Substitutions in a minibinder designed against Ribonuclease 3

The target is Ribonuclease 3 from the Bacteroidota/Chlorobiota group.

Target sequence: MLEDLIHAKVSNPQIFVEAFTHRSAIDHDKFKESNERLEFLGDALLGFIIGEALFTAFPEEDEGFLTKIRSNFVNKSALYDCARRINLLQFIFVGAELNTGIPNGFKTILADGVEALLGAIYIDCGMEKTKQFIRQFIIEPNLKLGMHLIDANFKSQVLEYTQAARIESPKYIVAGESGPEHDREFTVQLKIGGKIWGEGKGKSKKSAEQEAAKHALQAIPEENQKYLHKLDLN

Starting binder sequence: NNDDDDGDGENETHDRLSQRTFKDAVDLWKQAKARGLVVDWFDLQREFAAINLSGETDPARIRALLAEAVARLAR

This is the structural model for those sequences.
């Protein structure tokens, strides 16, 4: 089960037991080491591997873009999604006393567990297997969700796409406006060649235009697919 | 760990269900212990994890499955 998940033979099963041991499960005889040190290592590995991939894939983007996209790939929600994807809960040991208060919930436990697992994979299986795991379970799924598009200048990306595809330039049309004067909401349609490619809403015309552009980009499979090869860790 | 992530309604709903399921498992485990039965906590935790993986979302059905697991595991 574990070896199938990580596509590698496990040399030291004990390090994976440690990666799966939440501090609440520590006892003197069976679980002496919690996963916190492996989490520390895994956090550094994840930041470096994703950072290197983004640096290589987006050579013309600035540091602010790279930092934001990296955050979207490695934040707690993304790591919880990863944990659910790999059914991590079936491996984790937590103590019964955790039931009286889970102030951060299983979201934090499982997100931290993903990082601890990365630390264990690195120690036991090496960098290449760690990169393979990150590509399969973090990079590829987040690209499919459009996480590389969040907080980007989507209008510029639509323009770039239309130029590369040699089609008409995008036009943004205000299709609606509602709400009281001090709390207006705008609906904007993005049209290319007279056809509606996206629609967005926002508290300003500019923010509604960005949402319309984001909507259009998410509907273009080629735009999502092109980044998969750029983020290839080999 | 990064605390500035945007909440996902599906993830938050799943996490709340997992927390409830865990609380029910501990409650049933403690009840068995109070009746003098021996139930290994980590064996029961594996049953809780299997229920979570199954996709069952009905709280009453989940608690029934946990109670069946306690009965099977009790010594």
């Amino acid at each position: 089960m574990l070896e199938d998940l990580i596509h590698a033979k496990v040399s030291n099963p004990q390090i994976f037991v440690e990666a799966f041991t939440h501090r609440s499960a520590i006892d003197h005889d069976k679980f002496k080491e919690s996963n916190e040190r492996l989490e520390f290592l895994g956090d550094a590995l994840l930041g470096f591997i994703i950072g290197e991939a983004l640096f290589t894939a987006f050579p013309e983007e600035d540091e602010g873009f790279l930092t934001k996209i990296r955050s979207n790939f490695v934040n707690k929600s993304a790591l919880y999604d990863c944990a659910r994807r790999i059914n991590l809960l079936q491996f984790i040991f937590v103590g019964a006393e955790l039931n009286t208060g889970i102030p951060n919930g299983f979201k934090t436990i499982l997100a931290d567990g993903v990082e601890a697992l990365l630390g264990a994979i690195y120690i036991d299986c090496g960098m290449e297997k760690t990169k393979q795991f990150i590509r399969q379970f973090i990079i590829e799924p987040n690209l499919k969700l459009g996480m590389h598009l969040i907080d980007a200048n989507f209008k510029s990306q639509v323009l770039e796409y239309t130029q590369a595809a040699r089609i008409e330039s995008p036009k943004y049309i205000v299709a609606g406006e509602s709400g009281p004067e001090h709390d207006r909401e705008f609906t904007v349609q993005l049209k290319i060649g007279g056809k509606i490619w996206g629609e967005g809403k926002g508290k300003s015309k500019k923010s509604a235009e960005q949402e319309a552009a984001k909507h259009a980009l998410q509907a273009i499979p080629e735009e999502n697919q092109k980044y998969l090869h750029k983020l290839d860790l080999n | 760990n990064n605390d500035d992530d945007d909440g996902d309604g599906e993830n938050e709903t799943h996490d709340r269900l997992s927390q409830r399921t865990f609380k029910d498992a501990v409650d049933l485990w403690k009840q068995a212990k109070a009746r003098g039965l021996v139930v290994d906590w980590f064996d029961l935790q594996r049953e809780f994890a299997a229920i979570n993986l199954s996709g069952e979302t009905d709280p009453a059905r989940i608690r029934a499955l946990l109670a069946e697991a306690v009965a099977r595991l009790a010594r």

All structures and binding changes described here are computational predictions, not experimental observations.

In the first step, K23T may render the binder far less potent than the starting design in predicted binding. Binder Lys23, in helix 1, only grazes target Asn99, and the threonine variant has no reliably modelled pose. So slight a contact does not explain the loss, although a β-branched residue may destabilize the helix. The starting design remains the baseline, the best design so far, on which each substitution is made.

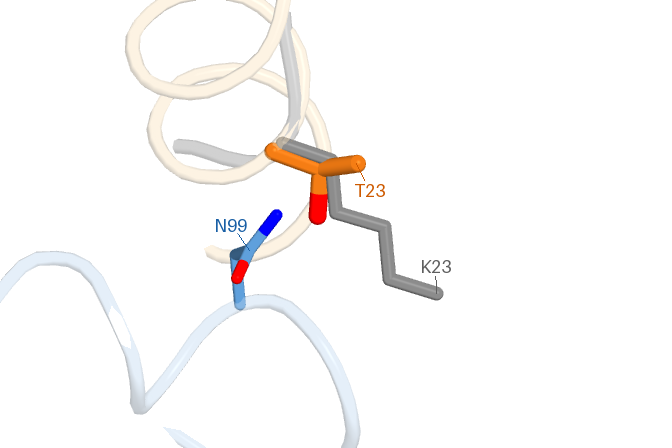
K23T overlaid on the earlier pose near target Asn99, with the old side chain gray, the new one orange and the target blue. These views use one predicted model apiece and draw its polar contacts as dashes; a bond that most other predictions lack is treated as absent in the text.

Incorporating W41Y is predicted to reduce affinity sharply. Binder Trp41, in helix 2, hydrogen-bonds to the backbone of target Val94 and lies against Gly95 and Ala96. The variant cannot be placed with confidence and is dropped. Tyrosine is also aromatic, but probably cannot reproduce both the broad face of the indole and the position of its donor group.

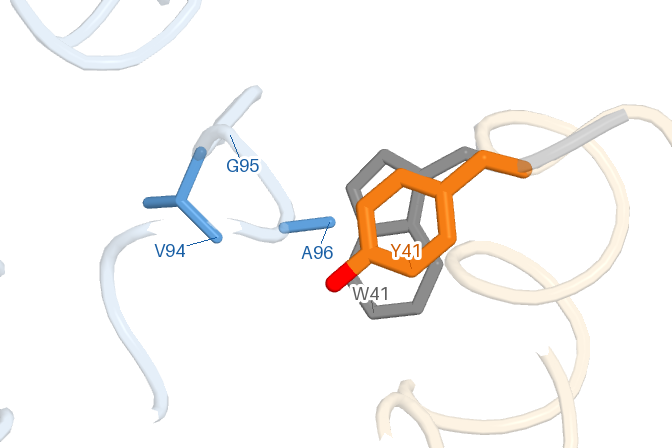
W41Y overlaid on the earlier pose, with target Val94, Gly95 and Ala96.

Introducing E12R gives a steep decline in predicted binding. Binder Glu12, in helix 1, forms a salt bridge with target Lys107. No dependable pose emerges with arginine, but the charge reversal would be expected to turn attraction into repulsion. Glutamate is retained.

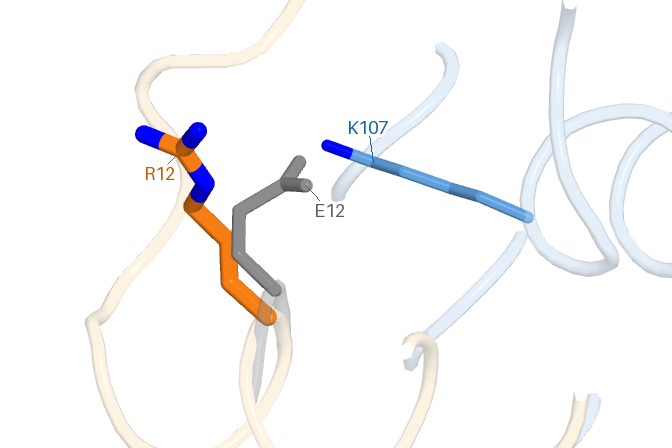
E12R overlaid on the earlier pose, with target Lys107.

If the binder undergoes E10L, its complex with the target is predicted to form about as readily. Binder Glu10, in helix 1, only brushes target Arg84, and leucine makes no lasting contact. Binder Asn11 loses its hydrogen bond to Arg84, while binder His14 switches its own from target Tyr80 to Arg84. This polar network appears able to rearrange at little cost, and the baseline is unchanged.

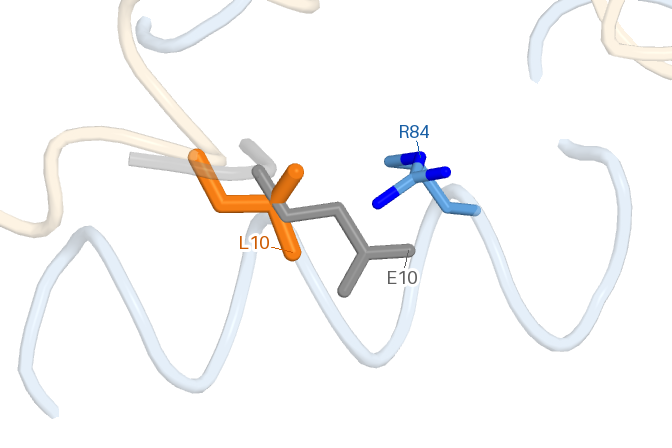
E10L, with target Arg84.

R46I may leave the binder far less potent than the baseline, according to the model. Binder Arg46, in helix 2, hydrogen-bonds to the backbone of target Gln90 and Ile92 and rests on Phe93. The variant's pose is uncertain, but an isoleucine side chain has neither the reach nor the donors for those bonds, which plausibly accounts for the loss. Arginine stays.

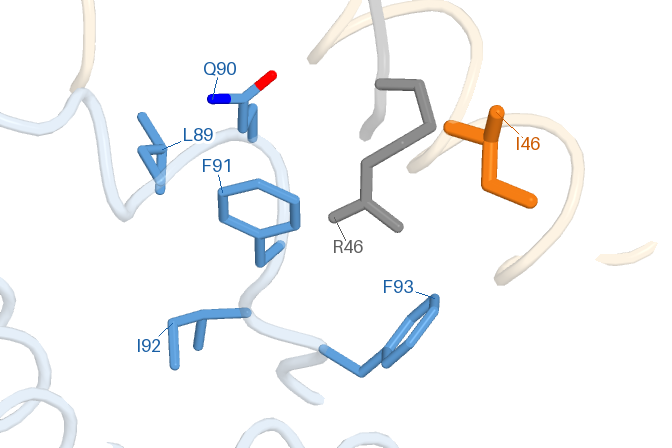
R46I, with target Gln90, Ile92 and Phe93.

Incorporating V26L is expected to reduce affinity. Binder Val26, in helix 1, sits against target Ala96, whereas the leucine variant lacks a well-defined pose. The helix may approach this target loop too closely to admit a longer side chain, and the substitution is not kept.

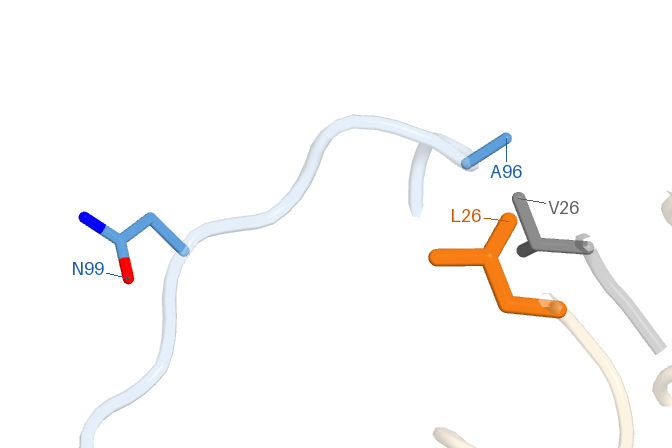
V26L, with target Ala96 and Asn99.

Introducing F22N brings a large decline in computed binding. Binder Phe22, in helix 1, nestles among target Val94, Leu98 and Phe106. A small, polar asparagine would presumably leave this hydrophobic patch poorly covered. No trustworthy complex is obtained, and the baseline stands.

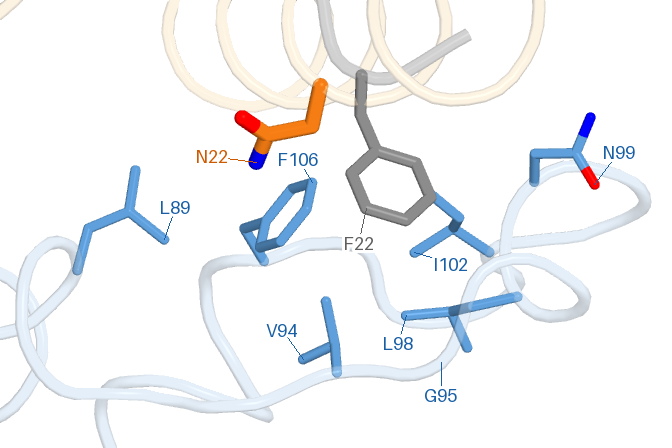
F22N overlaid on the earlier pose, with target residues including Val94, Leu98 and Phe106.

If the binder undergoes K30F, the complex is predicted to form far less readily. Binder Lys30, in helix 1, has no consistent contact with the target, and the variant has no reliable pose, so contacts do not explain this step. An effect on the binder's own fold is possible. Lysine is retained.

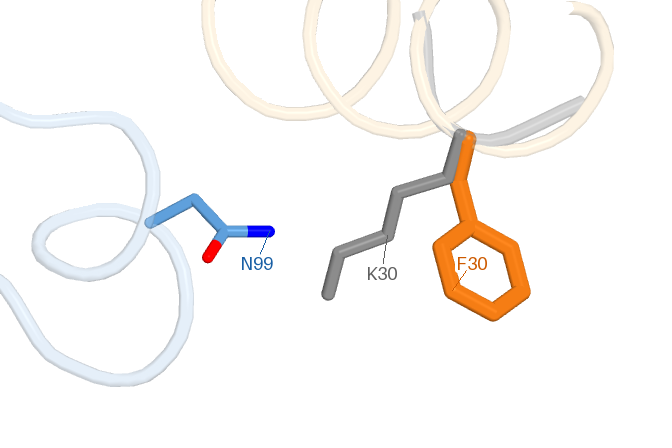
K30F overlaid on the earlier pose, with target Asn99.

L53N may make the binder much less potent than the baseline in modelled binding. Binder Leu53, in helix 2, leans on target Asn87. Although that partner is polar, the asparagine variant finds no convincing pose and is set aside. The position may depend on the nonpolar bulk of leucine or on its strong preference for helices.

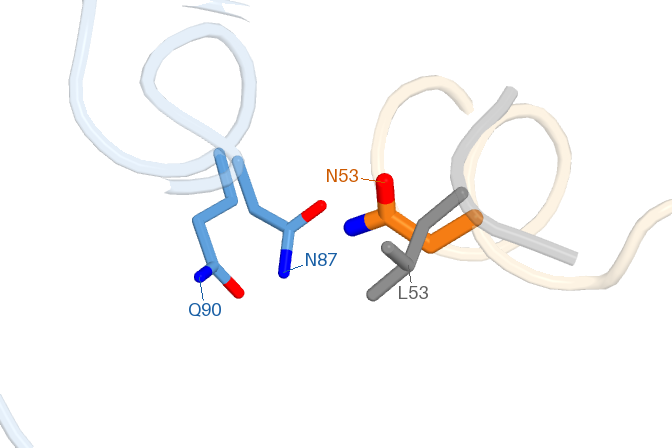
L53N overlaid on the earlier pose, with target Asn87 and Gln90.

Incorporating A49I lowers predicted affinity. The methyl group of binder Ala49, in helix 2, fits against target Leu89 and Gln90. The variant's placement is uncertain, but isoleucine probably crowds a closely packed spot where extra hydrophobic surface cannot be used. Alanine stays.

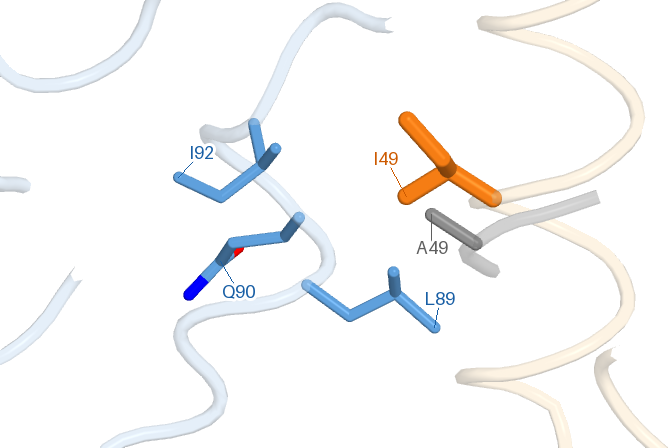
A49I, with target Leu89, Gln90 and Ile92.

Introducing V26M yields a decline in expected binding. The contact that binder Val26 makes with target Ala96 cannot be confirmed for methionine, since the pose is unreliable. Both leucine and the more flexible methionine rank below valine, suggesting that compactness matters here. The baseline is unchanged.

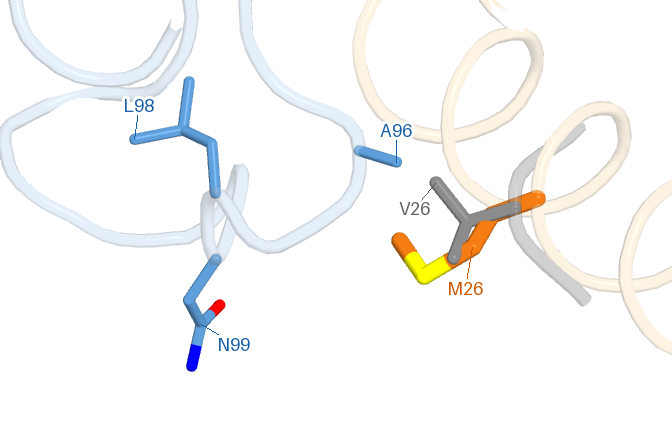
V26M, with target Ala96, Leu98 and Asn99.

If the binder undergoes D4S, its complex is predicted to form more readily. Binder Asp4, in the N-terminal loop, has no stable target contact, and serine only skims target Asn75 and Ser77. Elsewhere, binder Asp15 gains a backbone hydrogen bond to target Tyr80, while binder Arg46 stops packing against target Phe93. The faint serine contacts hardly explain the gain, which may come indirectly from removing a charge in a very acidic stretch. This variant becomes the baseline.

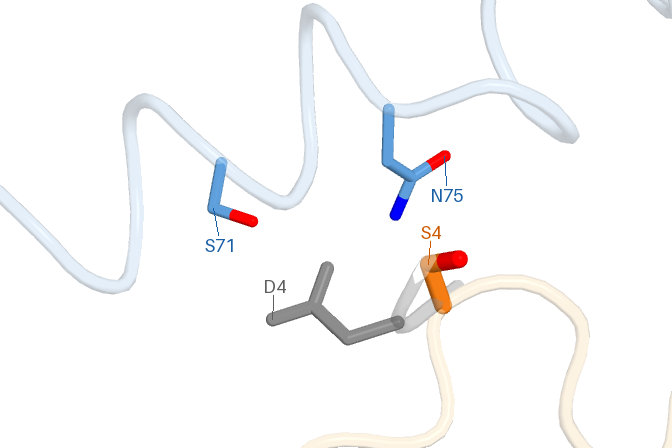
D4S, with target Ser71 and Asn75.

L53H may render the binder far less potent than the new baseline, by the model's estimate. Histidine replaces the binder leucine that meets target Asn87, and the variant cannot be reliably positioned. Together with L53N, this suggests that neither a polar amide nor a polar ring can stand in for the aliphatic side chain. Leucine is kept.

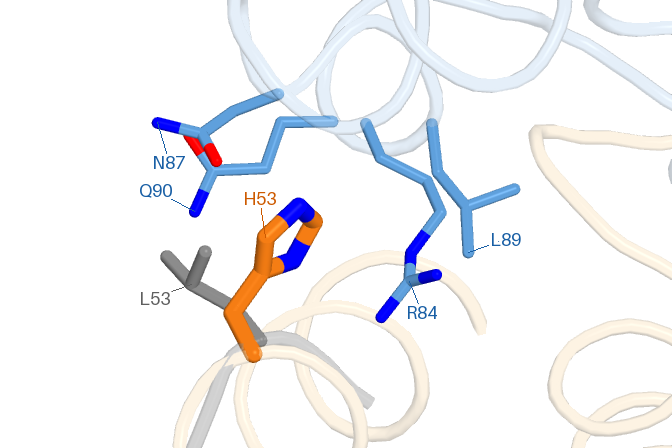
L53H overlaid on the earlier pose, with target Arg84, Asn87, Leu89 and Gln90.

Incorporating Q19V is predicted to reduce affinity greatly. Binder Gln19, in helix 1, lies over target Gly105, where the lack of a side chain exposes the loop backbone. Valine may be too short to reach that surface, and it is less suited to a helix. The variant has no secure pose and is not carried forward.

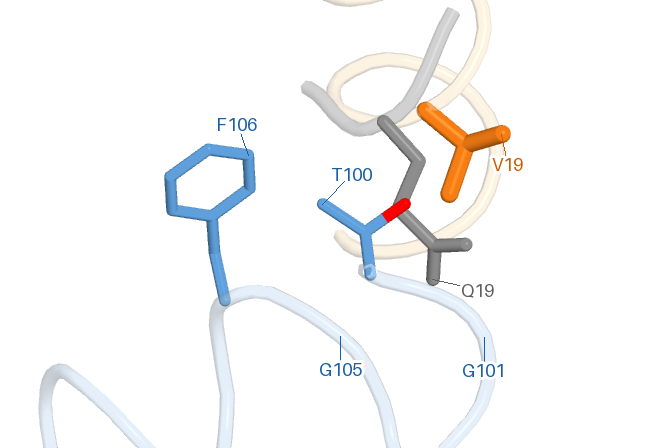
Q19V overlaid on the earlier pose, with target residues including Gly105 and Phe106.

Introducing D15N produces a decline in modelled binding. Binder Asp15, in helix 1, hydrogen-bonds to the backbone of target Phe106 and Lys107, packs against Lys107, and bonds through its own backbone to target Tyr80. Asparagine preserves only the Lys107 contacts, and binder His14 also loses its hydrogen bond to Tyr80. A carboxylate accepts hydrogen bonds at both oxygens, so it probably suits consecutive backbone NH groups better than an amide does. Aspartate stays.

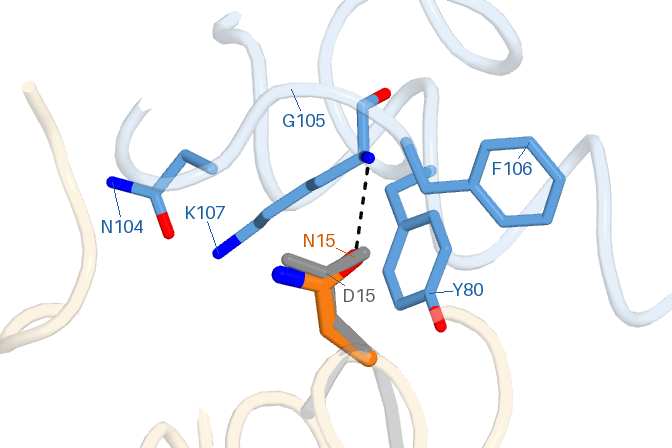
D15N, with target Tyr80, Phe106 and Lys107.

If the binder undergoes W29F, the complex is expected to form less readily. Binder Trp29, in helix 1, touches target Ala96, as does its replacement. However, binder Asp15 loses its backbone bond to target Tyr80, and binder Phe22 loses contact with target Leu98. The larger ring may help seat the helix along its length, and tryptophan is retained.

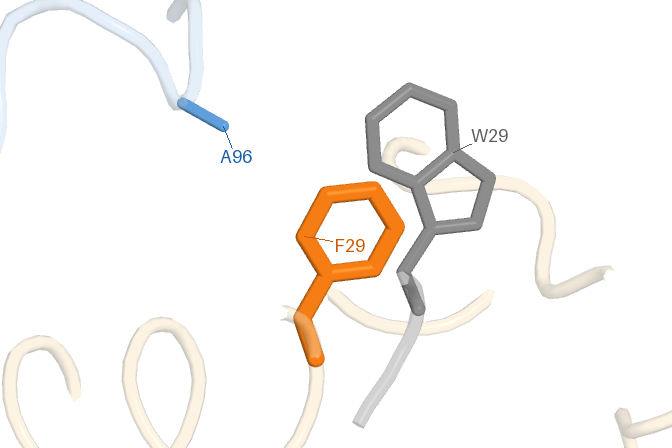
W29F, with target Ala96.

S18L may render the binder far more potent than the baseline in predicted binding. Binder Ser18, in helix 1, contacts target Phe106, whereas leucine reaches both Phe106 and Leu89, probably filling a hydrophobic space that serine leaves open. Binder Glu10 also gains a salt bridge with target Arg84, and binder Trp41 and Phe42 now meet target His28, although binder Ala49 parts from target Gln90. S18L joins D4S in the baseline.

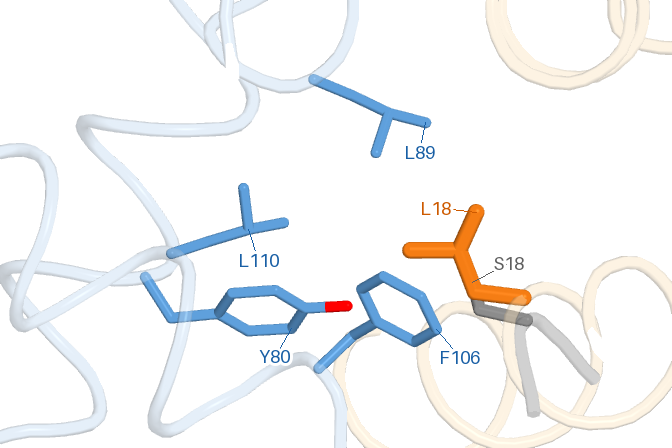
S18L, with target Tyr80, Leu89, Phe106 and Leu110.

Incorporating F48W is predicted to boost affinity. Binder Phe48, in helix 2, packs against target Leu89 and Phe106, and tryptophan keeps both partners, plausibly covering them more fully. Binder Asp15 gains packing with target Phe106, and binder Leu53 with target Leu89. Contacts are lost between binder Phe22 and target Ala96 and between binder Asn52 and target Leu89. The substitution is kept.

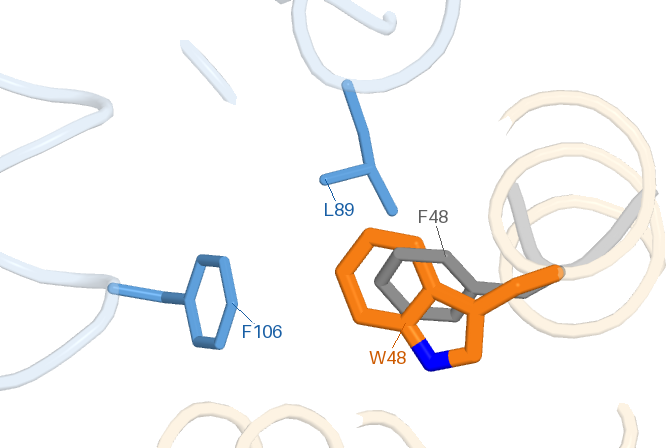
F48W, with target Leu89 and Phe106.

The best design overall carries D4S, S18L and F48W. It ranks far above the starting design in predicted binding, and its interface is modelled with confidence.

Final binder sequence: NNDSDDGDGENETHDRLLQRTFKDAVDLWKQAKARGLVVDWFDLQREWAAINLSGETDPARIRALLAEAVARLAR

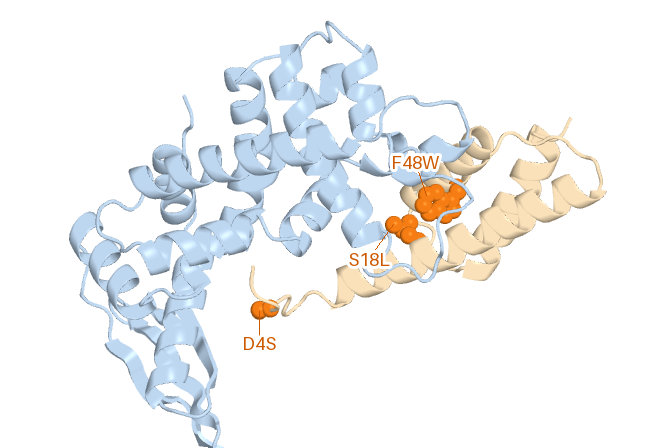
The final complex, with the target pale blue, the binder pale orange and the side chains changed by D4S, S18L and F48W as orange spheres.

The predictions favor a binder that covers the hydrophobic surface of target Leu89, Val94, Leu98 and Phe106 with large nonpolar side chains, here Leu18, Phe22 and Trp48. Around target Ala96, they favor tryptophan over the smaller aromatics tried at binder positions 29 and 41. Added bulk does not help everywhere, since binder positions 26 and 49 do better with compact valine and alanine. Binder position 53 prefers leucine to either polar replacement.

Among polar contacts, the predictions favor acidic side chains at binder positions 12 and 15, facing target Lys107 and the adjoining backbone, and glutamine at position 19. Binder Trp41 and Gln45 hydrogen-bond to the target backbone around Val94, while binder Asn11 and His14 engage the target helix bearing Tyr80 and Arg84, though of these only Trp41 is tested by substitution. Serine is preferred to aspartate at binder position 4. The changes to avoid in the binder are charge reversal at 12, loss of the carboxylate at 15, a small polar residue at 22, and the β-branched replacements tried at 19, 23 and 46. Binder Lys23, Lys30 and Arg46 are best retained even though none is a steady contact in the final model, because the substitution tried at each sharply lowers predicted binding.